# Nanobody variants against a Verrucomicrobiota acyltransferase

The starting design was a nanobody (VHH) modelled against a mostly helical patch of 1-acyl-sn-glycerol-3-phosphate acyltransferase from Verrucomicrobiota. All structures and binding changes were computed, and none was checked by experiment.

Target sequence, possibly a single domain: MRPWYAVARALVKVVLRLCFRLQGEGNERVPGGGLLLVSNHASYLDPLAVGSVVPREIYYLARRSLFRGPMAGLLTSVNTIPTAREHPEPAALRKILGLLTEGHGVLIFPEGTRSADGKLQSAEPGAGFLAAQAQVPILPVRVFGSFEALSRSSRFPRLAPIRVAVGSPYQPRPMRDGETKKEYYRSLAEEMMRRIGELR

Starting nanobody: QLQLQESGPGLVKPSETLSLTCTVSGGSVNGPLIYDGWIRQPPGKGLEWIGHILDNVITTYEPSLENRVTISVDTSKNQFSLKLSSVTAADTAVYYCARYDVKTDSYHRGQGTLVTVSS

Computed backbone of the complex, before any changes:
Amino acid sequence: MRPWYAVARALVKVVLRLCFRLQGEGNERVPGGGLLLVSNHASYLDPLAVGSVVPREIYYLARRSLFRGPMAGLLTSVNTIPTAREHPEPAALRKILGLLTEGHGVLIFPEGTRSADGKLQSAEPGAGFLAAQAQVPILPVRVFGSFEALSRSSRFPRLAPIRVAVGSPYQPRPMRDGETKKEYYRSLAEEMMRRIGELR
Amino acid sequence: QLQLQESGPGLVKPSETLSLTCTVSGGSVNGPLIYDGWIRQPPGKGLEWIGHILDNVITTYEPSLENRVTISVDTSKNQFSLKLSSVTAADTAVYYCARYDVKTDSYHRGQGTLVTVSS
């Protein structure tokens, strides 16, 4: 773990513990090597919460519009990749696949966007496509309380407890005979959400 | 060598559907890690991304157009297409089909075709 990343992570962790009583569970199950971390998404706080609990350096995706002025340098320094939207665009996809192949962890949100009501949403097939192409372990992660703390519709954060539950890594299944690519990618993405939803 | 060629009507009436086809030669529309898509340039303006389809399965569209746009692929004809519904004069532009290949980091664009929306 790079020293600056470790410092930034420690600072964010302290803030989240003090302001949101951040708790993490299952972080001992996080493997090394190429890793696709998949989490539900209900708040701007979700990447920060997951990154604070996961005991390794991981990469994040954020809207390109955030990469302006000093914020661009900060985001880049903590492994944040610019993208035009939640789904990988062409350049982002090539970067993500490269990182996974090089043995890095990358966090994605299979739902594609933050939940408007705090409930788990349907998965987008792009997450399944990425899993199929990368062929690395998938680590389900579930964030609790972040919607109440800072939903997409809120102007101000609230002091609500946040908990991060880390599941067990698994491998994406191979495509079955007679299955279309569309069915396969959707099935992989749905499995991600099922495993996220099972975490307590 | 890969070539992309746009085809379709150059004139579309308001409220109708704009329909364009891109014919791919020197390559296949059905390849892994391939983005096929559409951009446009309205008169006197810059290029605007419309959307794309990844691996013939995963579509992504410009949010302002999302409710009106469909991109699809016909592998038997080695073509992909654009449908833009409920057009207005604001949709008059030169339309280009384009391809990005993630594996080779290569970008290709057609010559473009002018589509005018007029009564």
């Amino acid at each position: 773990m790079r020293p600056w990343y470790a410092v930034a992570r420690a600072l964010v962790k302290v803030v989240l513990r003090l302001c949101f009583r951040l708790q993490g569970e299952g972080n001992e199950r996080v493997p090394g090597g190429g890793l696709l971390l998949v989490s539900n998404h209900a708040s701007y706080l979700d990447p920060l919460a997951v990154g604070s609990v996961v005991p390794r350096e991981i990469y994040y995706l954020a809207r390109r519009s955030l990469f302006r002025g000093p914020m661009a340098g900060l985001l880049t320094s903590v492994n944040t990749i610019p993208t035009a939207r939640e789904h990988p665009e062409p350049a982002a996809l090539r970067k993500i696949l490269g990182l996974l192949t090089e043995g890095h962890g990358v966090l994605i949100f299979p739902e594609g966007t933050r939940s408007a009501d705090g409930k788990l949403q349907s998965a987008e097939p792009g997450a399944g496509f990425l899993a199929a192409q990368a062929q690395v372990p998938i680590l389900p992660v579930r964030v609790f309380g972040s919607f109440e703390a800072l939903s997409r519709s809120s102007r101000f954060p609230r002091l609500a407890p946040i908990r991060v539950a880390v599941g067990s890594p698994y491998q994406p299944r191979p495509m079955r005979d007679g299955e279309t690519k569309k069915e396969y990618y959707r099935s992989l993405a749905e499995e991600m959400m099922r495993r996220i939803g099972e975490l307590r | 060598q890969l070539q992309l060629q746009e085809s379709g009507p150059g004139l579309v009436k308001p409220s109708e559907t704009l329909s364009l086809t891109c014919t791919v030669s020197g390559g296949s529309v059905n390849g892994p890690l391939i983005y096929d898509g559409w951009i446009r340039q309205p008169p006197g303006k810059g290029l605007e991304w419309i959307g794309h389809i990844l691996d013939n399965v995963i579509t992504t569209y410009e949010p302002s157009l999302e409710n009106r746009v469909t991109i699809s692929v016909d592998t038997s004809k080695n073509q992909f297409s654009l449908k833009l519904s409920s057009v207005t004069a604001a949709d008059t532009a030169v339309y280009y089909c384009a391809r990005y290949d993630v594996k080779t980091d290569s970008y290709h664009r057609g010559q473009g075709t002018l589509v005018t929306v007029s009564s």

Numbering is sequential along each chain and follows no antibody scheme.

In CDR1, Leu33 lay against target Leu97, Phe129 and Gln133, Tyr35 met target Pro88, Pro90 and Leu93, and Asn30 hydrogen-bonded to target Lys181. CDR2 gathered Leu54, Asp55 and Ile58 around target Phe129. In CDR3, Tyr100 rested on target Pro90, while Val102 and Asp105 leaned on target Arg94.

## Variant 1: T60E, Y100E

Thr60 in CDR2 grazed target Arg85, and Tyr100 in CDR3 touched target Pro90. With both changed to glutamate, the variant outperformed the start in silico and became the baseline. Glu60 formed a salt bridge with Arg85, and Glu100 stayed against Pro90. Acidic side chains may suit this arginine-bearing stretch, although neither mutation was tested alone.

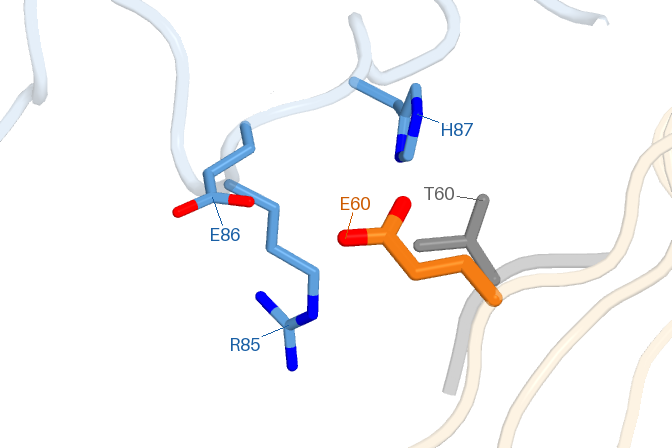
T60E beside target Arg85, Glu86 and His87, with the old side chain gray, the new one orange and target residues blue. Throughout, dashed lines are the polar contacts of just the one model drawn; the text follows the consensus of the predictions, so the two can differ.

## Variant 2: P32T, K103L

Pro32 in CDR1 brushed target Phe129 and Gln133, and Lys103 in CDR3 skimmed target Arg94. Predicted affinity was essentially unchanged, so the baseline stayed. Thr32 remained peripheral and Leu103 found no steady partner. Target Lys181 gained a hydrogen bond to the binder's Gly31 backbone but lost its salt bridge with binder Asp55, possibly an even trade.

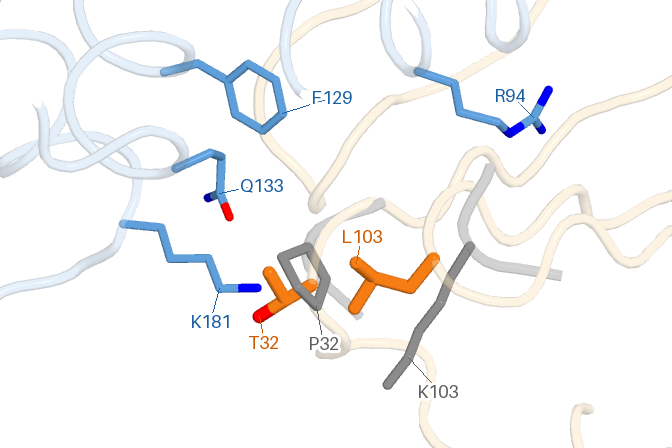
P32T and K103L with target Arg94, Phe129, Gln133 and Lys181.

## Variant 3: P32Y, D55F, V57A

Binder Pro32 was peripheral, but Asp55 formed a salt bridge with target Lys181 and a hydrogen bond with target Tyr185, and Val57 touched target Lys181 and Lys182. The combination was computed to be strongly unfavorable. No reliable pose emerged, so a role for the lost carboxylate is only an inference.

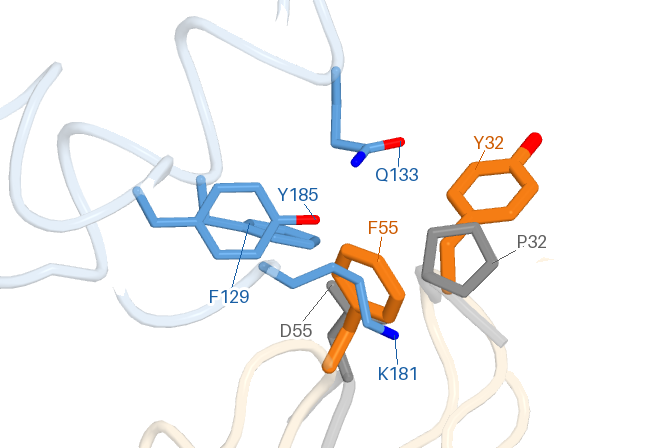
D55F and P32Y overlaid on the baseline pose, near target Phe129, Gln133, Lys181 and Tyr185.

## Variant 4: E100R, V102T

In CDR3, Glu100 touched target Pro90, and Val102 contacted both Pro90 and target Arg94. Predicted affinity was far lower than the baseline's. Thr102 still met Arg94, but Arg100 brought a like charge close to it, and binder Tyr35 lost several contacts. Repulsion probably contributed.

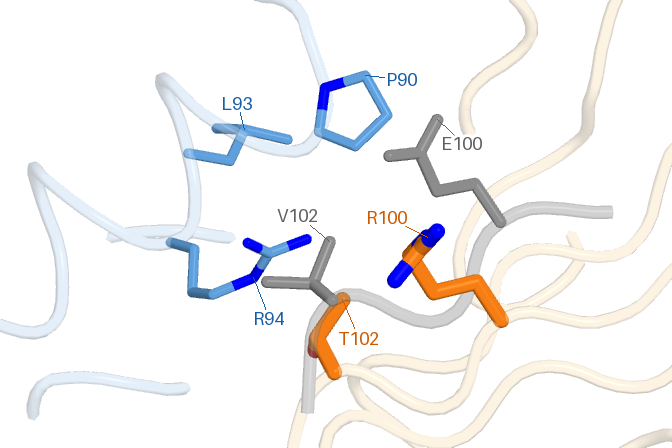
V102T and E100R with target Pro90, Leu93 and Arg94.

## Variant 5: E100Y, V102I, K103N

These mutations replaced CDR3 residues facing target Pro90 and Arg94. The variant underperformed the baseline in silico. Tyr100 kept Pro90, Ile102 reached target Leu93, and Asn103 made a backbone hydrogen bond to Arg94. Losses elsewhere, including the bond from binder Tyr35 to the target's Pro88 backbone, may have outweighed these gains.

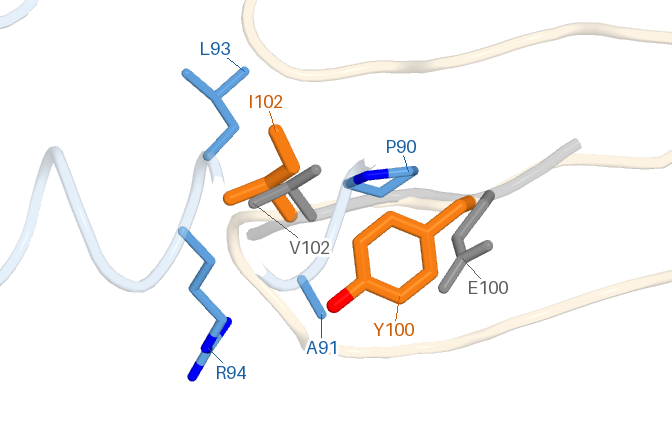
V102I and E100Y with target Pro90, Ala91, Leu93 and Arg94.

## Variant 6: I58L, E100I, V102Y

Binder Ile58 sat against target Phe129, while Glu100 and Val102 shared target Pro90. Together, the mutations gave a much lower predicted affinity. The variant could not be placed with confidence, leaving no contacts to explain the drop.

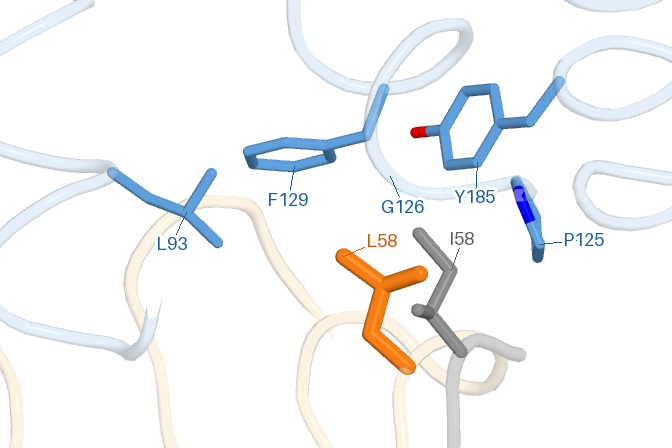
I58L among target Leu93, Pro125, Gly126, Phe129 and Tyr185.

## Variant 7: P32Y, V102E, D105R

Binder Val102 and Asp105 both lay against target Arg94, and Pro32 sat at the interface rim. This set underperformed badly in silico. Glu102 formed a salt bridge with Arg94 and Tyr32 met target Gln133 and Lys181, but Arg105 had no stable contact. The pose shifted and rearranged the contacts of binder Tyr35, which may have cost more than the new ion pair supplied.

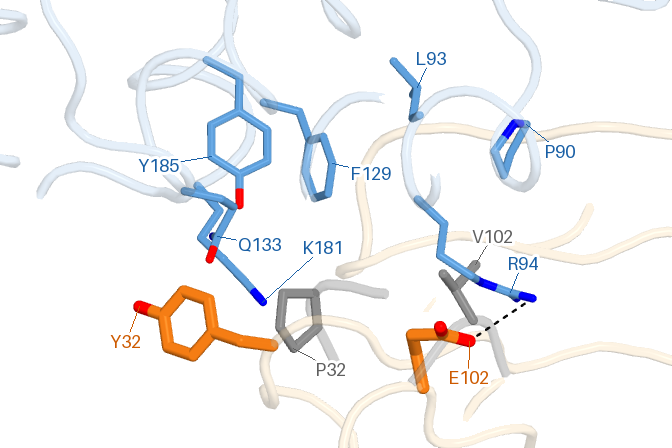
V102E and P32Y with target residues including Arg94, Gln133 and Lys181.

## Variant 8: L33I, D55R

Binder Leu33 touched target Leu97 and Phe129, and Asp55 paired with target Lys181. Replacing them was computed to be highly unfavorable. There was no dependable pose, though arginine beside Lys181 would plausibly turn attraction into repulsion.

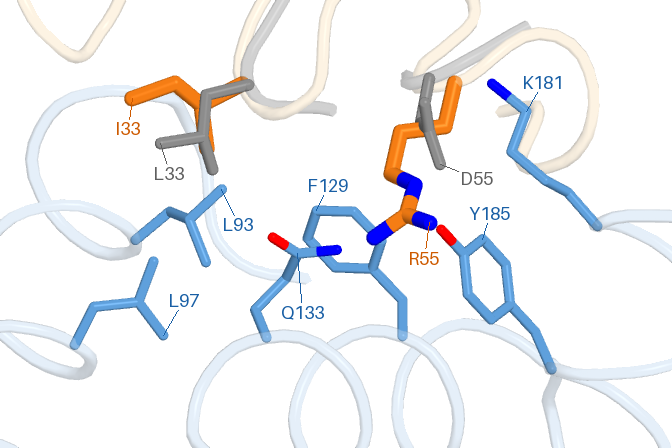
D55R and L33I overlaid on the baseline pose, near target Leu97, Phe129, Lys181 and Tyr185.

## Variant 9: P32A, E60T

Binder Pro32 lightly touched target Phe129 and Gln133, while Glu60 held the salt bridge to target Arg85. Predicted affinity was higher, and both mutations entered the baseline. Ala32 remained marginal and Thr60 gave up the bridge, so these contacts do not explain the gain. The Arg85 pairing appeared dispensable.

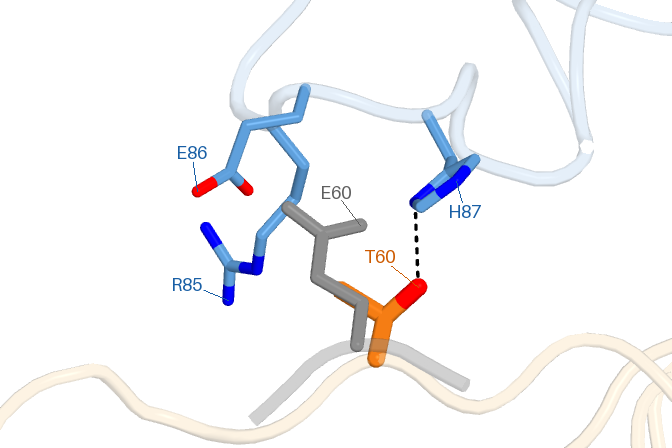
E60T beside target Arg85, Glu86 and His87.

## Variant 10: T60S, E100Y

In the new baseline, Thr60 grazed target Arg85 and His87, and Glu100 touched target Pro90 while forming a salt bridge with target Arg94. The pair of mutations was computed to be unfavorable. Ser60 only brushed His87, and Tyr100 kept Pro90 without the bridge. That loss may have mattered, as may binder Val102 leaving Pro90.

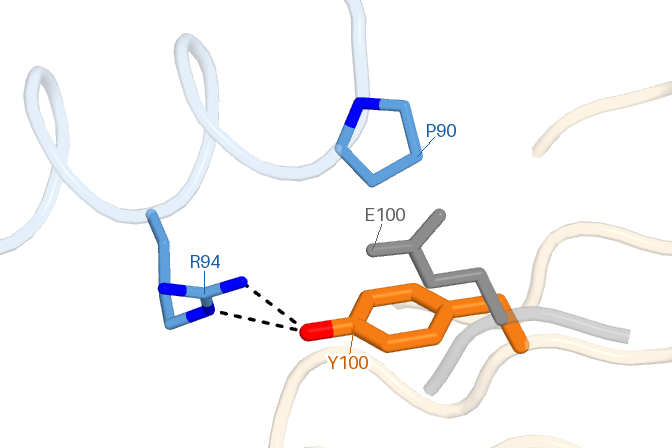
E100Y with target Pro90 and Arg94.

## Variant 11: L54Y, I58T, D105S

Leu54 and Ile58 in CDR2 both contacted target Phe129, and Asp105 in CDR3 formed an ion pair with target Arg94. In silico, the variant underperformed by a wide margin. No trustworthy pose was obtained; disturbed hydrophobic packing around Phe129 is one possible cause.

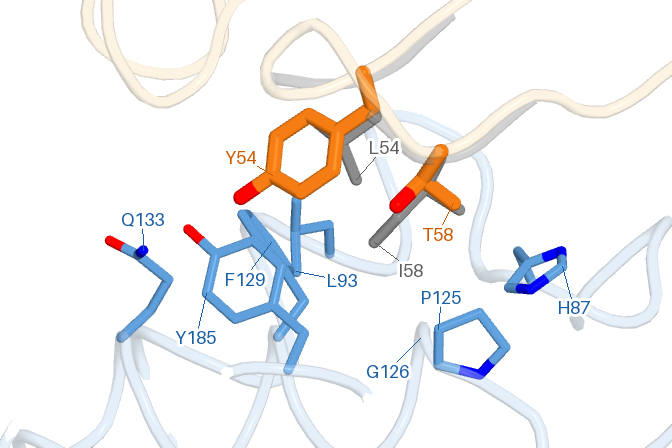
L54Y and I58T overlaid on the baseline pose, near target His87, Leu93, Pro125 and Phe129.

## Variant 12: E100Y, V102L, D105G

Binder Glu100 and Asp105 each formed a salt bridge with target Arg94, and Val102 lay against that arginine and target Pro90. The variant outperformed the baseline in silico and replaced it.

Tyr100 spread across target Pro90, Ala91 and Arg94, while Leu102 reached target Leu93 and Phe129 and kept its backbone bond to Arg94. Gly105 made little contact, but binder Lys103 added another backbone bond to Arg94. Broader packing apparently made up for both bridges. Because E100Y also appeared in two variants with lower predicted affinity, its value probably depended on its neighbors.

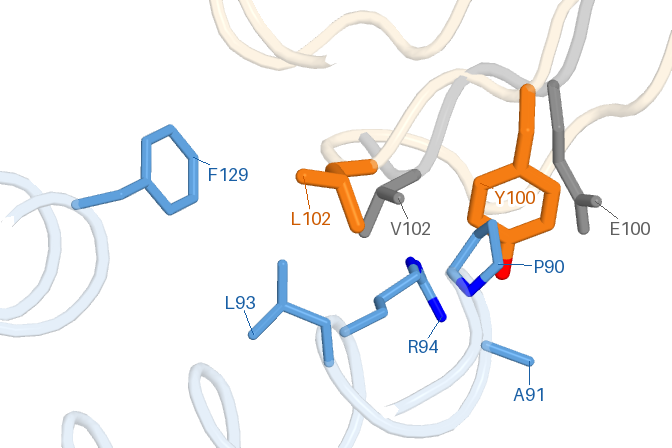
V102L and E100Y with target Pro90, Ala91, Leu93, Arg94 and Phe129.

## Variant 13: L33I, D55G, D101E

Binder Leu33 touched target Phe129 and Gln133, Asp55 bonded to target Lys181 and Tyr185, and Asp101 grazed target Arg94. Predicted affinity was sharply lower. Ile33 lost Phe129, Glu101 had no lasting contact, and Gly55 offered only a backbone bond to Lys181. Removing the carboxylate and thinning the packing on Phe129 could both have contributed.

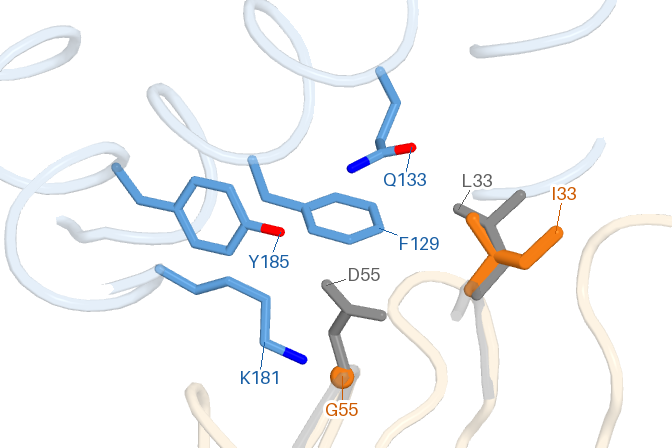
D55G and L33I with target Phe129, Gln133, Lys181 and Tyr185.

## Variant 14: L54F, Y100K

Binder Leu54 rested on target Phe129, and Tyr100 covered target Pro90, Ala91 and Arg94. These mutations were computed to be very unfavorable, and the pose was uncertain. Crowding at Phe129 or a positive charge near Arg94 might have been responsible.

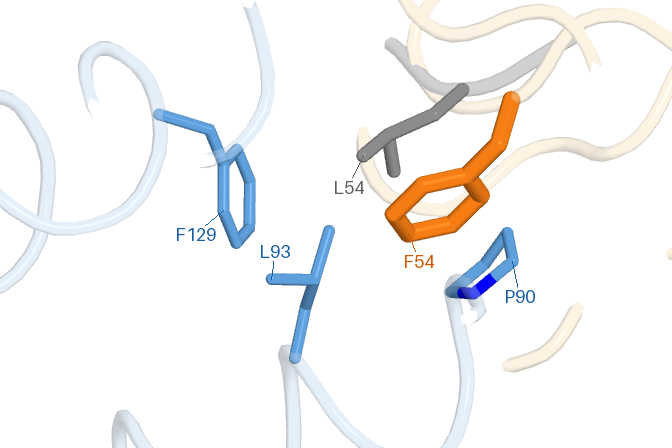
L54F with target Pro90, Leu93 and Phe129.

## Variant 15: L54V, T104D

Binder Leu54 contacted target Phe129, while Thr104 in CDR3 made a backbone hydrogen bond to target Arg94. The variant greatly underperformed in silico. Val54 still touched Phe129, but Asp104 lost the bond and binder His52 left target Pro90. An acid near Arg94 was apparently no substitute for local fit, although the shorter valine may share the blame.

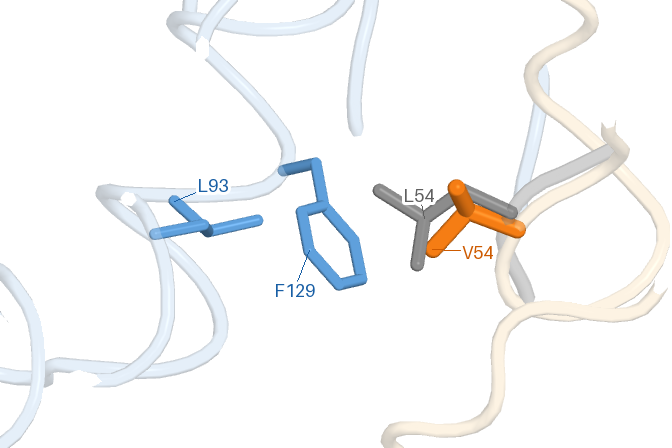
L54V with target Leu93 and Phe129.

## Variant 16: D55L, V57I, K103L

Binder Asp55 and Val57 both engaged target Lys181, and the Lys103 backbone bonded to target Arg94. Predicted affinity was far lower, and the baseline was retained. Modelling gave no convincing pose, but leucine could not have reproduced the polar side-chain bonds of Asp55.

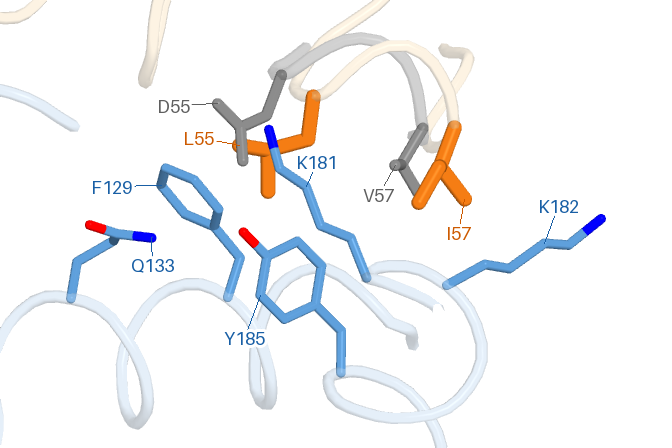
D55L and V57I overlaid on the baseline pose, near target Phe129, Lys181, Lys182 and Tyr185.

## The final design

Variant 12 ranked best overall, with a confidently modelled interface and much higher predicted affinity than the start. Its net mutations were P32A, V102L and D105G, since positions 60 and 100 had returned to their starting residues.

Final nanobody: QLQLQESGPGLVKPSETLSLTCTVSGGSVNGALIYDGWIRQPPGKGLEWIGHILDNVITTYEPSLENRVTISVDTSKNQFSLKLSSVTAADTAVYYCARYDLKTGSYHRGQGTLVTVSS

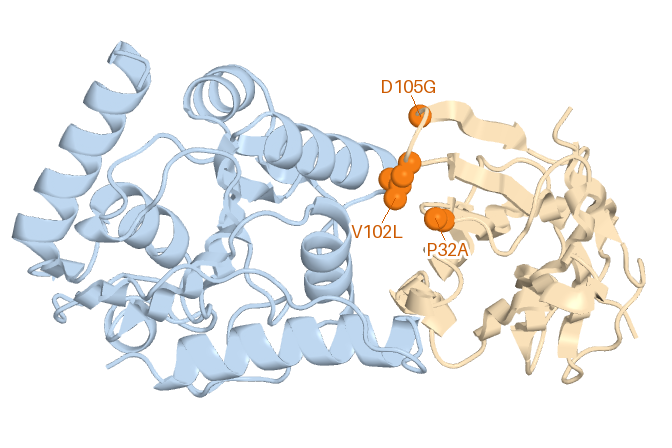
The final complex, with the target pale blue, the binder pale orange and side chains that differ from the start as orange spheres.

## What this target wants from a binder

The predictions favored aliphatic side chains at binder positions 33, 54, 58 and 102, surrounding target Phe129. Beside them, they favored Asp55, paired with target Lys181 and hydrogen-bonded to target Tyr185. Every variant that altered position 33, 54, 55 or 58 had much lower predicted affinity, though always alongside other mutations.

Against target Pro90 to Arg94, the preferred combination was binder Tyr100, Leu102 and Gly105, with backbone hydrogen bonds from positions 102 to 104 holding Arg94. Small residues sufficed at the binder's peripheral positions 32 and 60.

The predictions disfavored combinations that removed the acid at 55, put a positive charge at 100 or 105, or made position 54 aromatic or shorter. Salt bridges to target Arg85 and Arg94 appeared optional, and are probably not worth gaining at the expense of close packing.